Target, a DUF6984 family protein from Sphingobacterium daejeonense: MENRNLNIQEVLFVESLLKDTVEWKKYILQLRTAKIIDLNVKYCLRFLLQEYNYNDIETFGSNMLQKQVIDLDSVPVLISLDLDRNGNLYELDVWKSDFSDISINIFDTKVVVVNRH

Starting binder, a nanobody (VHH): QVQLQESGGGLVQAGGSLRLSCAASGTILSESYMGWYRQAPGKEREFVATITSEEIISYADSVKGRFTISRDNAKNTVYLQMNSLKPEDTAVYYCAVRRFGRPGIPYWGQGTQVTVSS

Co-folded model of the target and the binder:
Amino acid sequence: MENRNLNIQEVLFVESLLKDTVEWKKYILQLRTAKIIDLNVKYCLRFLLQEYNYNDIETFGSNMLQKQVIDLDSVPVLISLDLDRNGNLYELDVWKSDFSDISINIFDTKVVVVNRH
Amino acid sequence: QVQLQESGGGLVQAGGSLRLSCAASGTILSESYMGWYRQAPGKEREFVATITSEEIISYADSVKGRFTISRDNAKNTVYLQMNSLKPEDTAVYYCAVRRFGRPGIPYWGQGTQVTVSS
Repeated sequence: MENRNLNIQEVLFVESLLKDTVEWKKYILQLRTAKIIDLNVKYCLRFLLQEYNYNDIETFGSNMLQKQVIDLDSVPVLISLDLDRNGNLYELDVWKSDFSDISINIFDTKVVVVNRH
Repeated sequence: QVQLQESGGGLVQAGGSLRLSCAASGTILSESYMGWYRQAPGKEREFVATITSEEIISYADSVKGRFTISRDNAKNTVYLQMNSLKPEDTAVYYCAVRRFGRPGIPYWGQGTQVTVSS
């Protein structure tokens, strides 16, 4: 079992993404009681919500939001926050567009605001 | 299983245009990240353009203003319109898909050759 607590930088980063969502109060409560399942992928967070067993949380439902930041080499880093099939927090996914290593510390930087809906 | 099929490559003179297509099966583009990448002989594969499901679009600096990525969700296809082509654009062009909720290595197409003669 690879569960751990979120650290403060992870919490603050995810909350900064959630602040613009309609149901932000729901997600913040989920975030503050969640643990992390380690996927061995840098910056990616798979949430294990307090009331879920392991098998219930592995079903991706939908993407809630997408953001990007520009790395030091001018290559975009894509950020998404996803929900499971029940509409609950599922995963923060972070990846660099050319699949190379990310140079900036994602959790220490302001997220570039993406286009409106 | 995800499968990607690129088409539209070929030989073109500098200053010309080509339109690449990538048809996807086994995944839905509105639930995926899509990108175009290229690899010239003896060089590493490099990012060209990406489009997200919310239409956040990014380009490599070397192609900005010349290339346009787009998609047609009804056809499950992503496109790369390449204008003002230069010999430096000569490469094998690959389409890639990364699905939401599945961190890791993307699915790659087999590639299509683009050759720009001077």

The site lay mostly on target strands, with hydrophobic P76, L78 and W95, polar Q66 and Q68, and acidic D82, E91 and D93. Target loops added V41, C44, F60 and the stretch from S97 to F99. Residues are numbered sequentially along each chain, not by an antibody scheme. All structures and outcomes here were computed, not measured.

In the starting nanobody, Y33 of CDR1 rested on target L78 and W95, while CDR2 met the two glutamines. CDR3 reached from target F60 to F99, and framework residues Y37, F47 and W108 lined the target's S97 to F99 loop. Each mutant was made from the best design so far, called the parent, and compared with it.

I56R, in CDR2, came out far behind in the prediction. The isoleucine had lain against target Q66, Q68 and V114. The mutant could not be placed reliably on the target, so there were no new contacts to explain the drop.

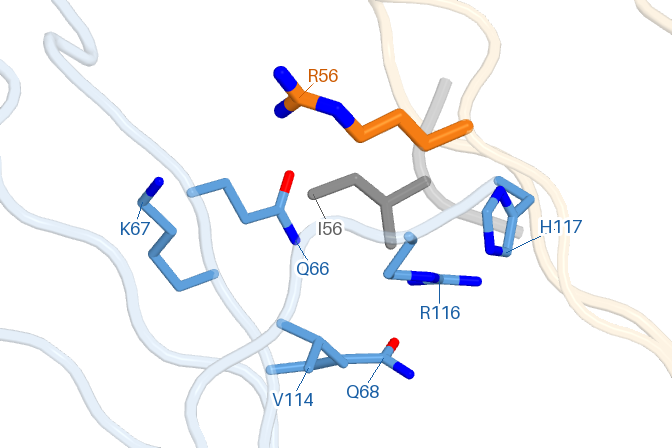
I56R near target Q66, Q68 and V114, with the old side chain in gray, the new one in orange and target residues in blue. In every panel, a dashed line is a polar contact in that particular model; a bond that most other predictions lack is treated as absent in the text.

Y33I+S58Q also fell far behind the parent. The tyrosine had covered target L78 and W95, and S58 in CDR2 had hydrogen-bonded to target Q68 and touched P76. No dependable binding geometry emerged. Losing the aromatic ring was a plausible cause, but the two mutations could not be separated.

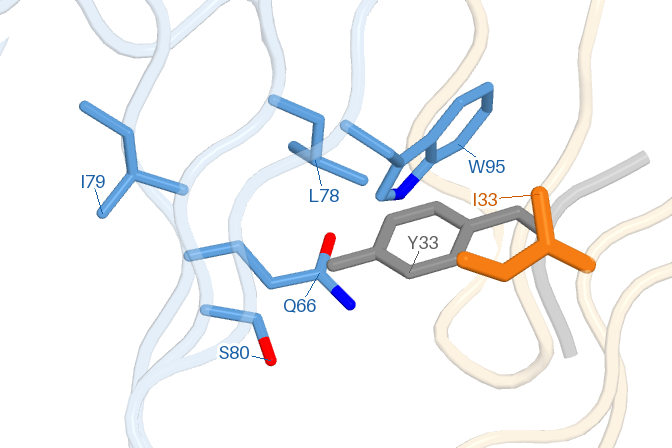
Y33I beside target Q66, L78 and W95.

The prediction put E54S+R98Y behind. E54 in CDR2 had bonded to target Q66 through its backbone, and R98 in CDR3 had formed a salt bridge with target D93 while leaning on W95. The mutant's placement was uncertain, although an uncharged tyrosine could not have kept that salt bridge.

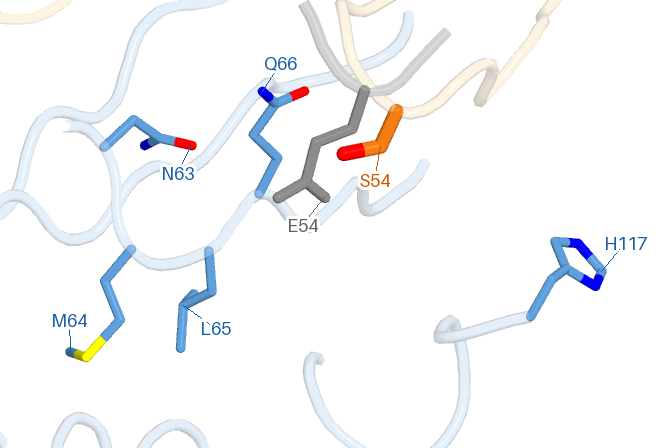
E54S near target N63, L65 and Q66.

Y33F+S58N came out ahead in the prediction and became the parent. F33 kept target L78 and W95 and added S97 and F99, while N58 preserved the serine's contacts with target Q68 and P76. Elsewhere, binder F100 gained target S80 and W95, and binder F47 lost S97. Shedding the hydroxyl may have let the ring settle further into this largely nonpolar patch, though this pair alone did not show which mutation mattered.

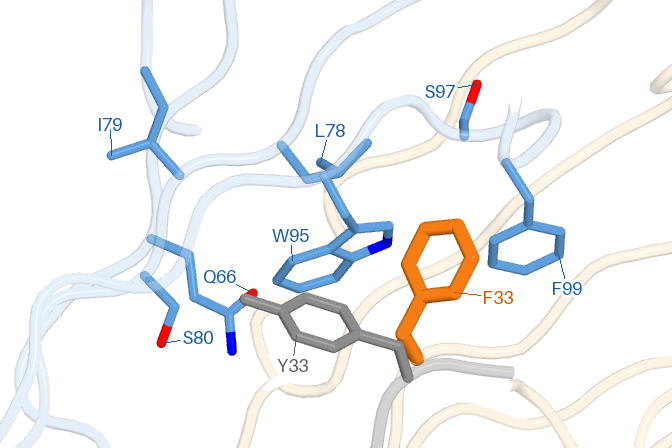
Y33F among target L78, W95, S97 and F99.

R98K moved ahead of that parent and was carried forward too. The lysine retained the salt bridge to target D93 and the contact with W95, and also reached F99. Its slimmer tip probably fitted better beside the two aromatic rings while supplying the same charge.

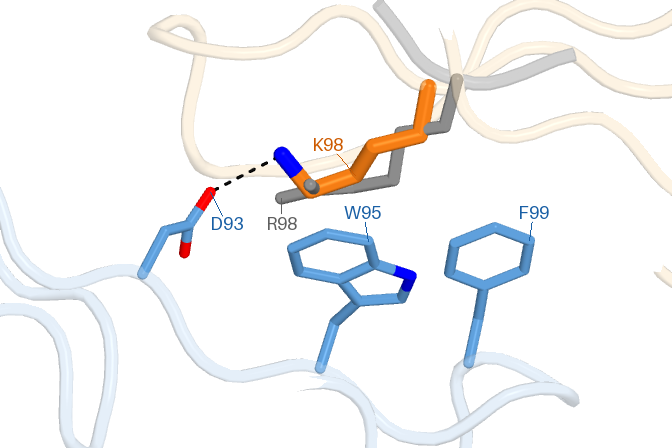
R98K with target D93, W95 and F99.

With F33W+G104K, the prediction dropped far behind. G104 in CDR3 had only grazed target V41, whereas the lysine formed salt bridges with E91 and D93. However, W33 lost target S97, and binder K98, F100 and P103 lost target F99, W95 and V41, respectively. The new charge pairs apparently could not make up for packing disturbed by one or both larger side chains.

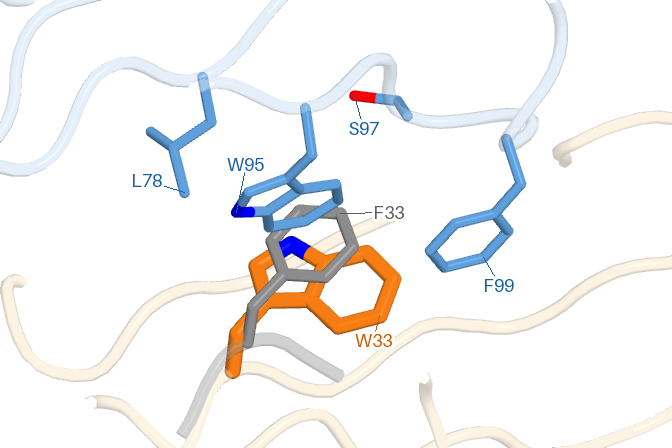
F33W against target L78, W95, S97 and F99.

I56R, now made on the parent carrying Y33F+S58N+R98K, came out behind. The arginine kept target Q68 but left Q66, reaching R116 and hydrogen-bonding to the backbone of N115. Binder T52 lost target Q66 and L78, and binder F47 lost P76. The long side chain may have gained its outlying contacts at its neighbors' expense.

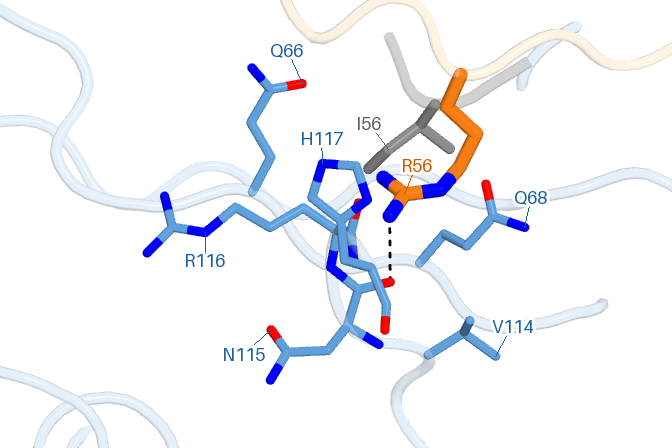
I56R near target Q66, Q68, N115 and R116.

I56R+P106A finished about level with the parent, which was retained. Here R56 only brushed target Q66, Q68 and R116, and A106 in CDR3 touched target F99 as the proline had. Binder T52 again lost target Q66 and L78, and binder F100 lost W95. The contacts did not explain why the pair fared better than I56R alone.

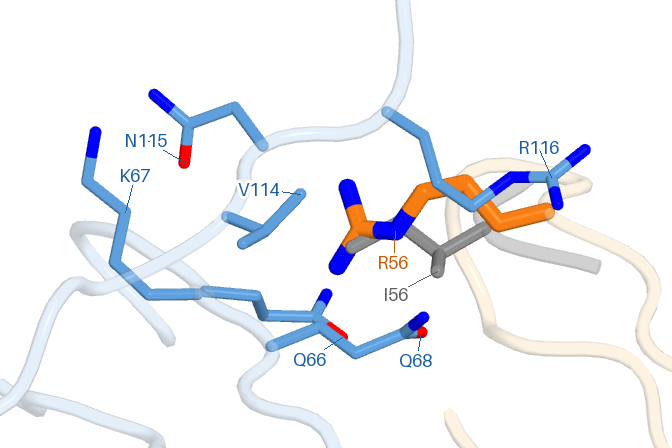
I56R alongside target Q66, K67, Q68 and R116.

F33A+I56D landed far behind in the prediction, and no trustworthy complex was obtained. Alanine removed the ring that had contacted target L78, W95, S97 and F99, while aspartate put a charge where isoleucine had rested on Q66 and Q68. Either loss of nonpolar surface could have been responsible.

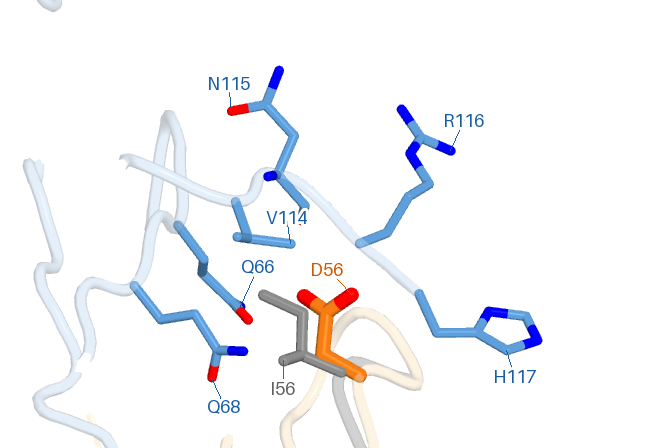
I56D laid onto the parent's pose, near target Q66, Q68 and R116.

P106A alone came out roughly even with the parent and was not kept. Alanine maintained the contact with target F99, suggesting that the proline ring was dispensable. Binder P103 gained target L39, while binder T52 lost L78, F100 lost W95, and G101 lost its backbone hydrogen bond to target D82, all with little net effect.

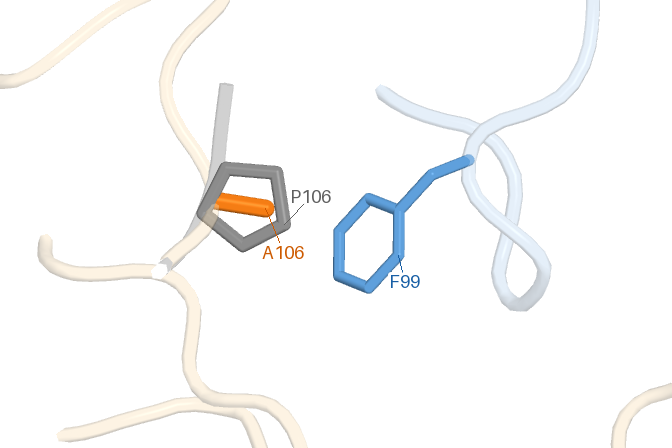
P106A next to target F99.

The reversion F33Y came out behind. Tyrosine stayed on target L78 and W95 and made a hydrogen bond to S97, but no longer packed against S97 or F99; binder T52 also lost target L78. This single mutation showed that the prediction preferred phenylalanine here, presumably because close nonpolar packing was worth more than the hydroxyl's bond.

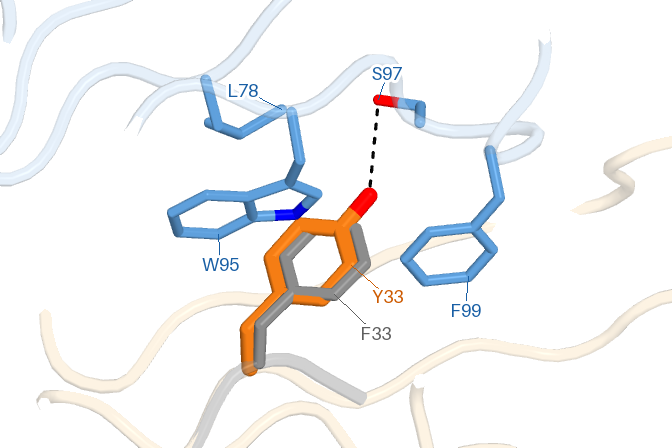
F33Y with target L78, W95, S97 and F99.

T52I+G101E trailed the parent by a wide margin. In CDR2, I52 exchanged the hydrogen bond to target Q66 for packing against Q66, L78 and W95. In CDR3, E101 touched target F60 but lacked the glycine's backbone bond to D82, and neighboring binder F100 lost target Q66 and S80. A carboxylate near the target's acidic residues was a likely liability, although neither mutation was tested alone.

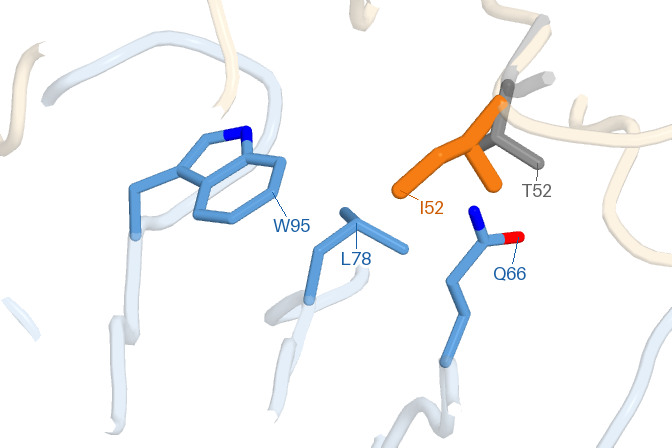
T52I beside target Q66, L78 and W95.

F33W+P106W ended up behind in the prediction. W106 added target W95 to the existing contact with F99, but binder W33 and K98 both lost F99, and binder F100 lost W95. Two bulky indoles may have crowded a patch that the parent's smaller side chains had been able to share.

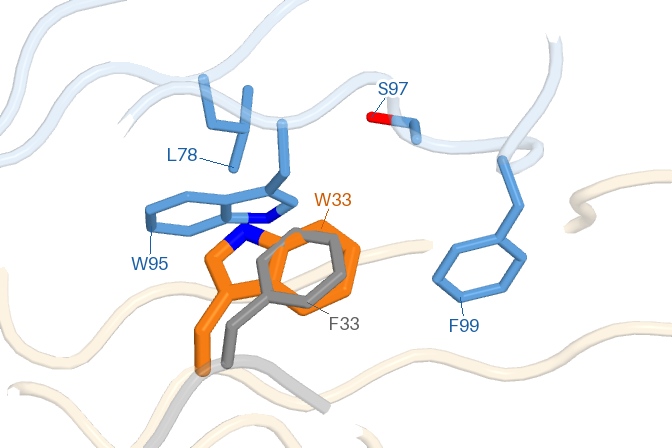
F33W among target L78, W95, S97 and F99.

The prediction placed F33R+P106A far behind. R33 formed a salt bridge with target D93 and still touched W95, but gave up L78, S97 and F99, while A106 stayed on target F99. Since P106A alone had been neutral, the arginine was the likelier cause. A charge pair seemed a poor substitute for a ring on this hydrophobic surface.

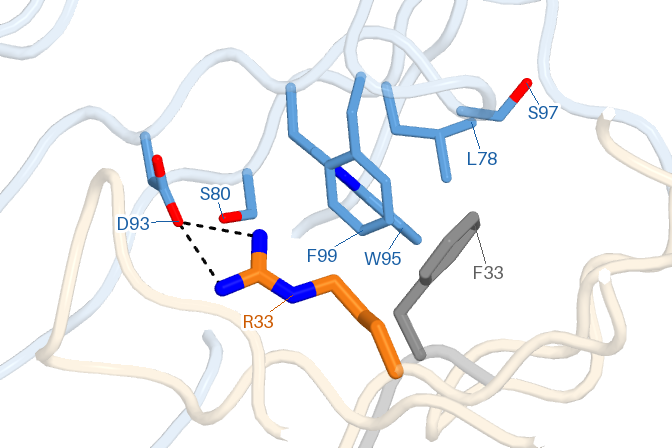
F33R near target L78, D93, W95 and F99.

G101P came out far behind on its own. Proline touched target F60 and Y90, but the backbone bond to D82 disappeared. Binder F100 lost target N63 and Q66, and binder R102 came close to the like-charged target R46. Proline has no amide hydrogen and restricts the backbone, so it probably forced CDR3 out of a shape that glycine allowed.

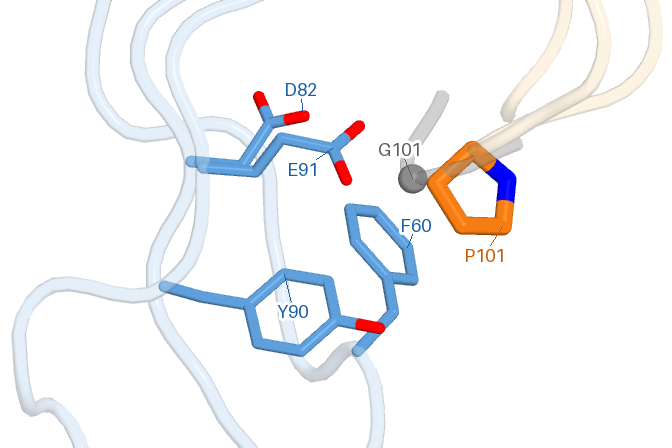
G101P with target F60, D82, Y90 and E91.

E54S+G101S finished behind the parent. S54 kept the backbone bond to target Q66 and added another hydrogen bond to it. S101 lost the bond to target D82 and made only glancing contact with R46, F60, Y90 and E91. Even a small side chain at binder position 101 may have been unwelcome, though a cost from E54S could not be excluded.

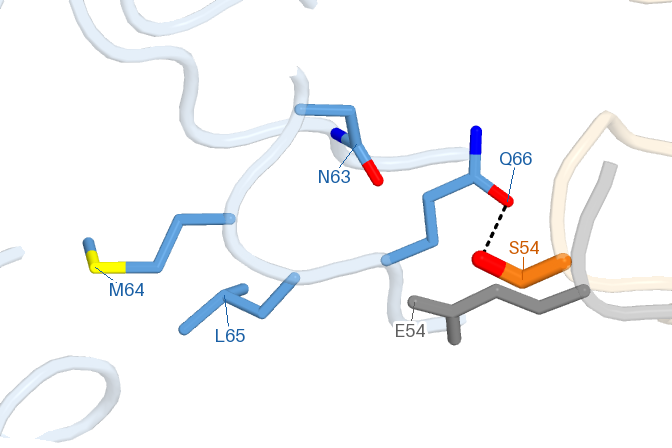
E54S beside target N63, M64, L65 and Q66.

F100V+R102Y, both in CDR3, also fell behind in the prediction. The phenylalanine had spanned target F60, N63, Q66, S80 and W95, of which valine reached only F60. Binder residue 102 hardly met the target in either form, and binder G101 lost its bond to target D82. The contacts pointed to the missing ring at position 100, without isolating it.

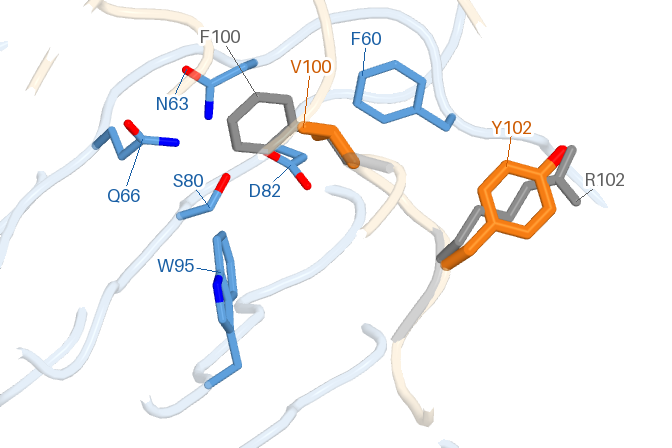
F100V+R102Y with target F60, N63, Q66, S80 and W95.

T52L+I105V came out ahead and became the parent. Leucine gave up the threonine's hydrogen bond to target Q66 and packed against Q66, L78 and W95. Binder I56 gained target K67, while binder S53 and E54 each lost a contact with Q66 and binder F33 lost S97. Residue 105 in CDR3 had no stable target contact before or after, so added hydrophobic packing at position 52 was the likelier explanation, though an indirect effect of V105 remained possible.

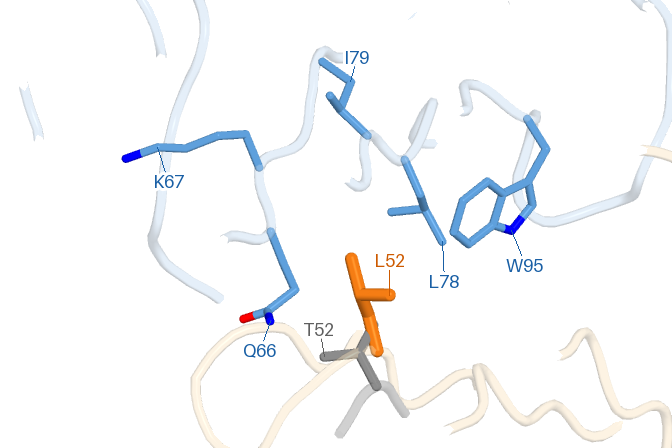
T52L against target Q66, L78 and W95.

G101K+P103I came out far behind the new parent. I103 kept all of the proline's partners, target V41, C44, E91 and D93. K101 touched target F60 and lost the backbone bond to D82, and binder K64 ended up near the like-charged target R116. Replacing the glycine was again the more plausible cause, although I103 might also have altered the loop.

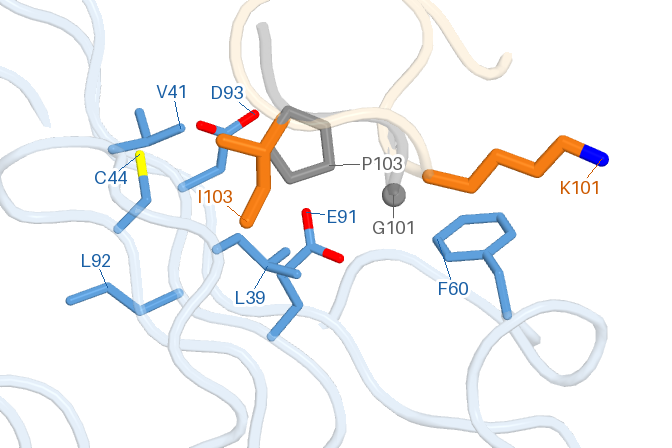
G101K+P103I near target V41, C44, F60, E91 and D93.

The best design overall was Y33F+T52L+S58N+R98K+I105V. It came out far ahead of the starting nanobody in the prediction, and its interface was modelled with confidence.

Final sequence: QVQLQESGGGLVQAGGSLRLSCAASGTILSESFMGWYRQAPGKEREFVATILSEEIINYADSVKGRFTISRDNAKNTVYLQMNSLKPEDTAVYYCAVKRFGRPGVPYWGQGTQVTVSS

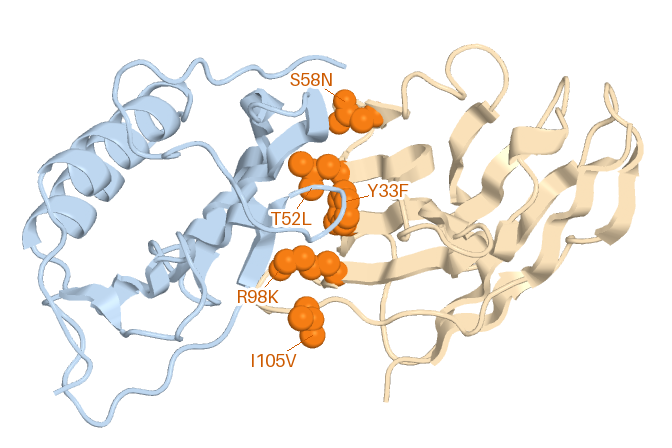
The whole final complex, with the target in pale blue, the binder in pale orange and side chains that differ from the start as orange spheres.

Taken together, the predictions favored close nonpolar packing over target L78, W95 and F99. At binder position 33 this meant phenylalanine: tyrosine was behind, as was every mutant with a smaller, larger or charged residue there. Position 98 did best with lysine, which paired with target D93 while lying against W95 and F99. Leucine at 52, introduced together with V105, extended the packing. Around this core, I56 and N58 met target Q66 to Q68, the F100 ring lay on target F60 and N63, and P103 contacted target V41, C44, E91 and D93. Position 106 accepted proline or alanine. Framework Y37, F47 and W108 also carried part of the interface but were never varied.

The predictions also favored keeping glycine at binder position 101. Every mutant that replaced it fell behind, perhaps more because of loop shape than the bond to target D82, which P106A lost without net cost. They gave no support to a charged residue at 56 or a smaller one at 100, and they argued against adding salt bridges or hydrogen bonds at the expense of the packing around target W95.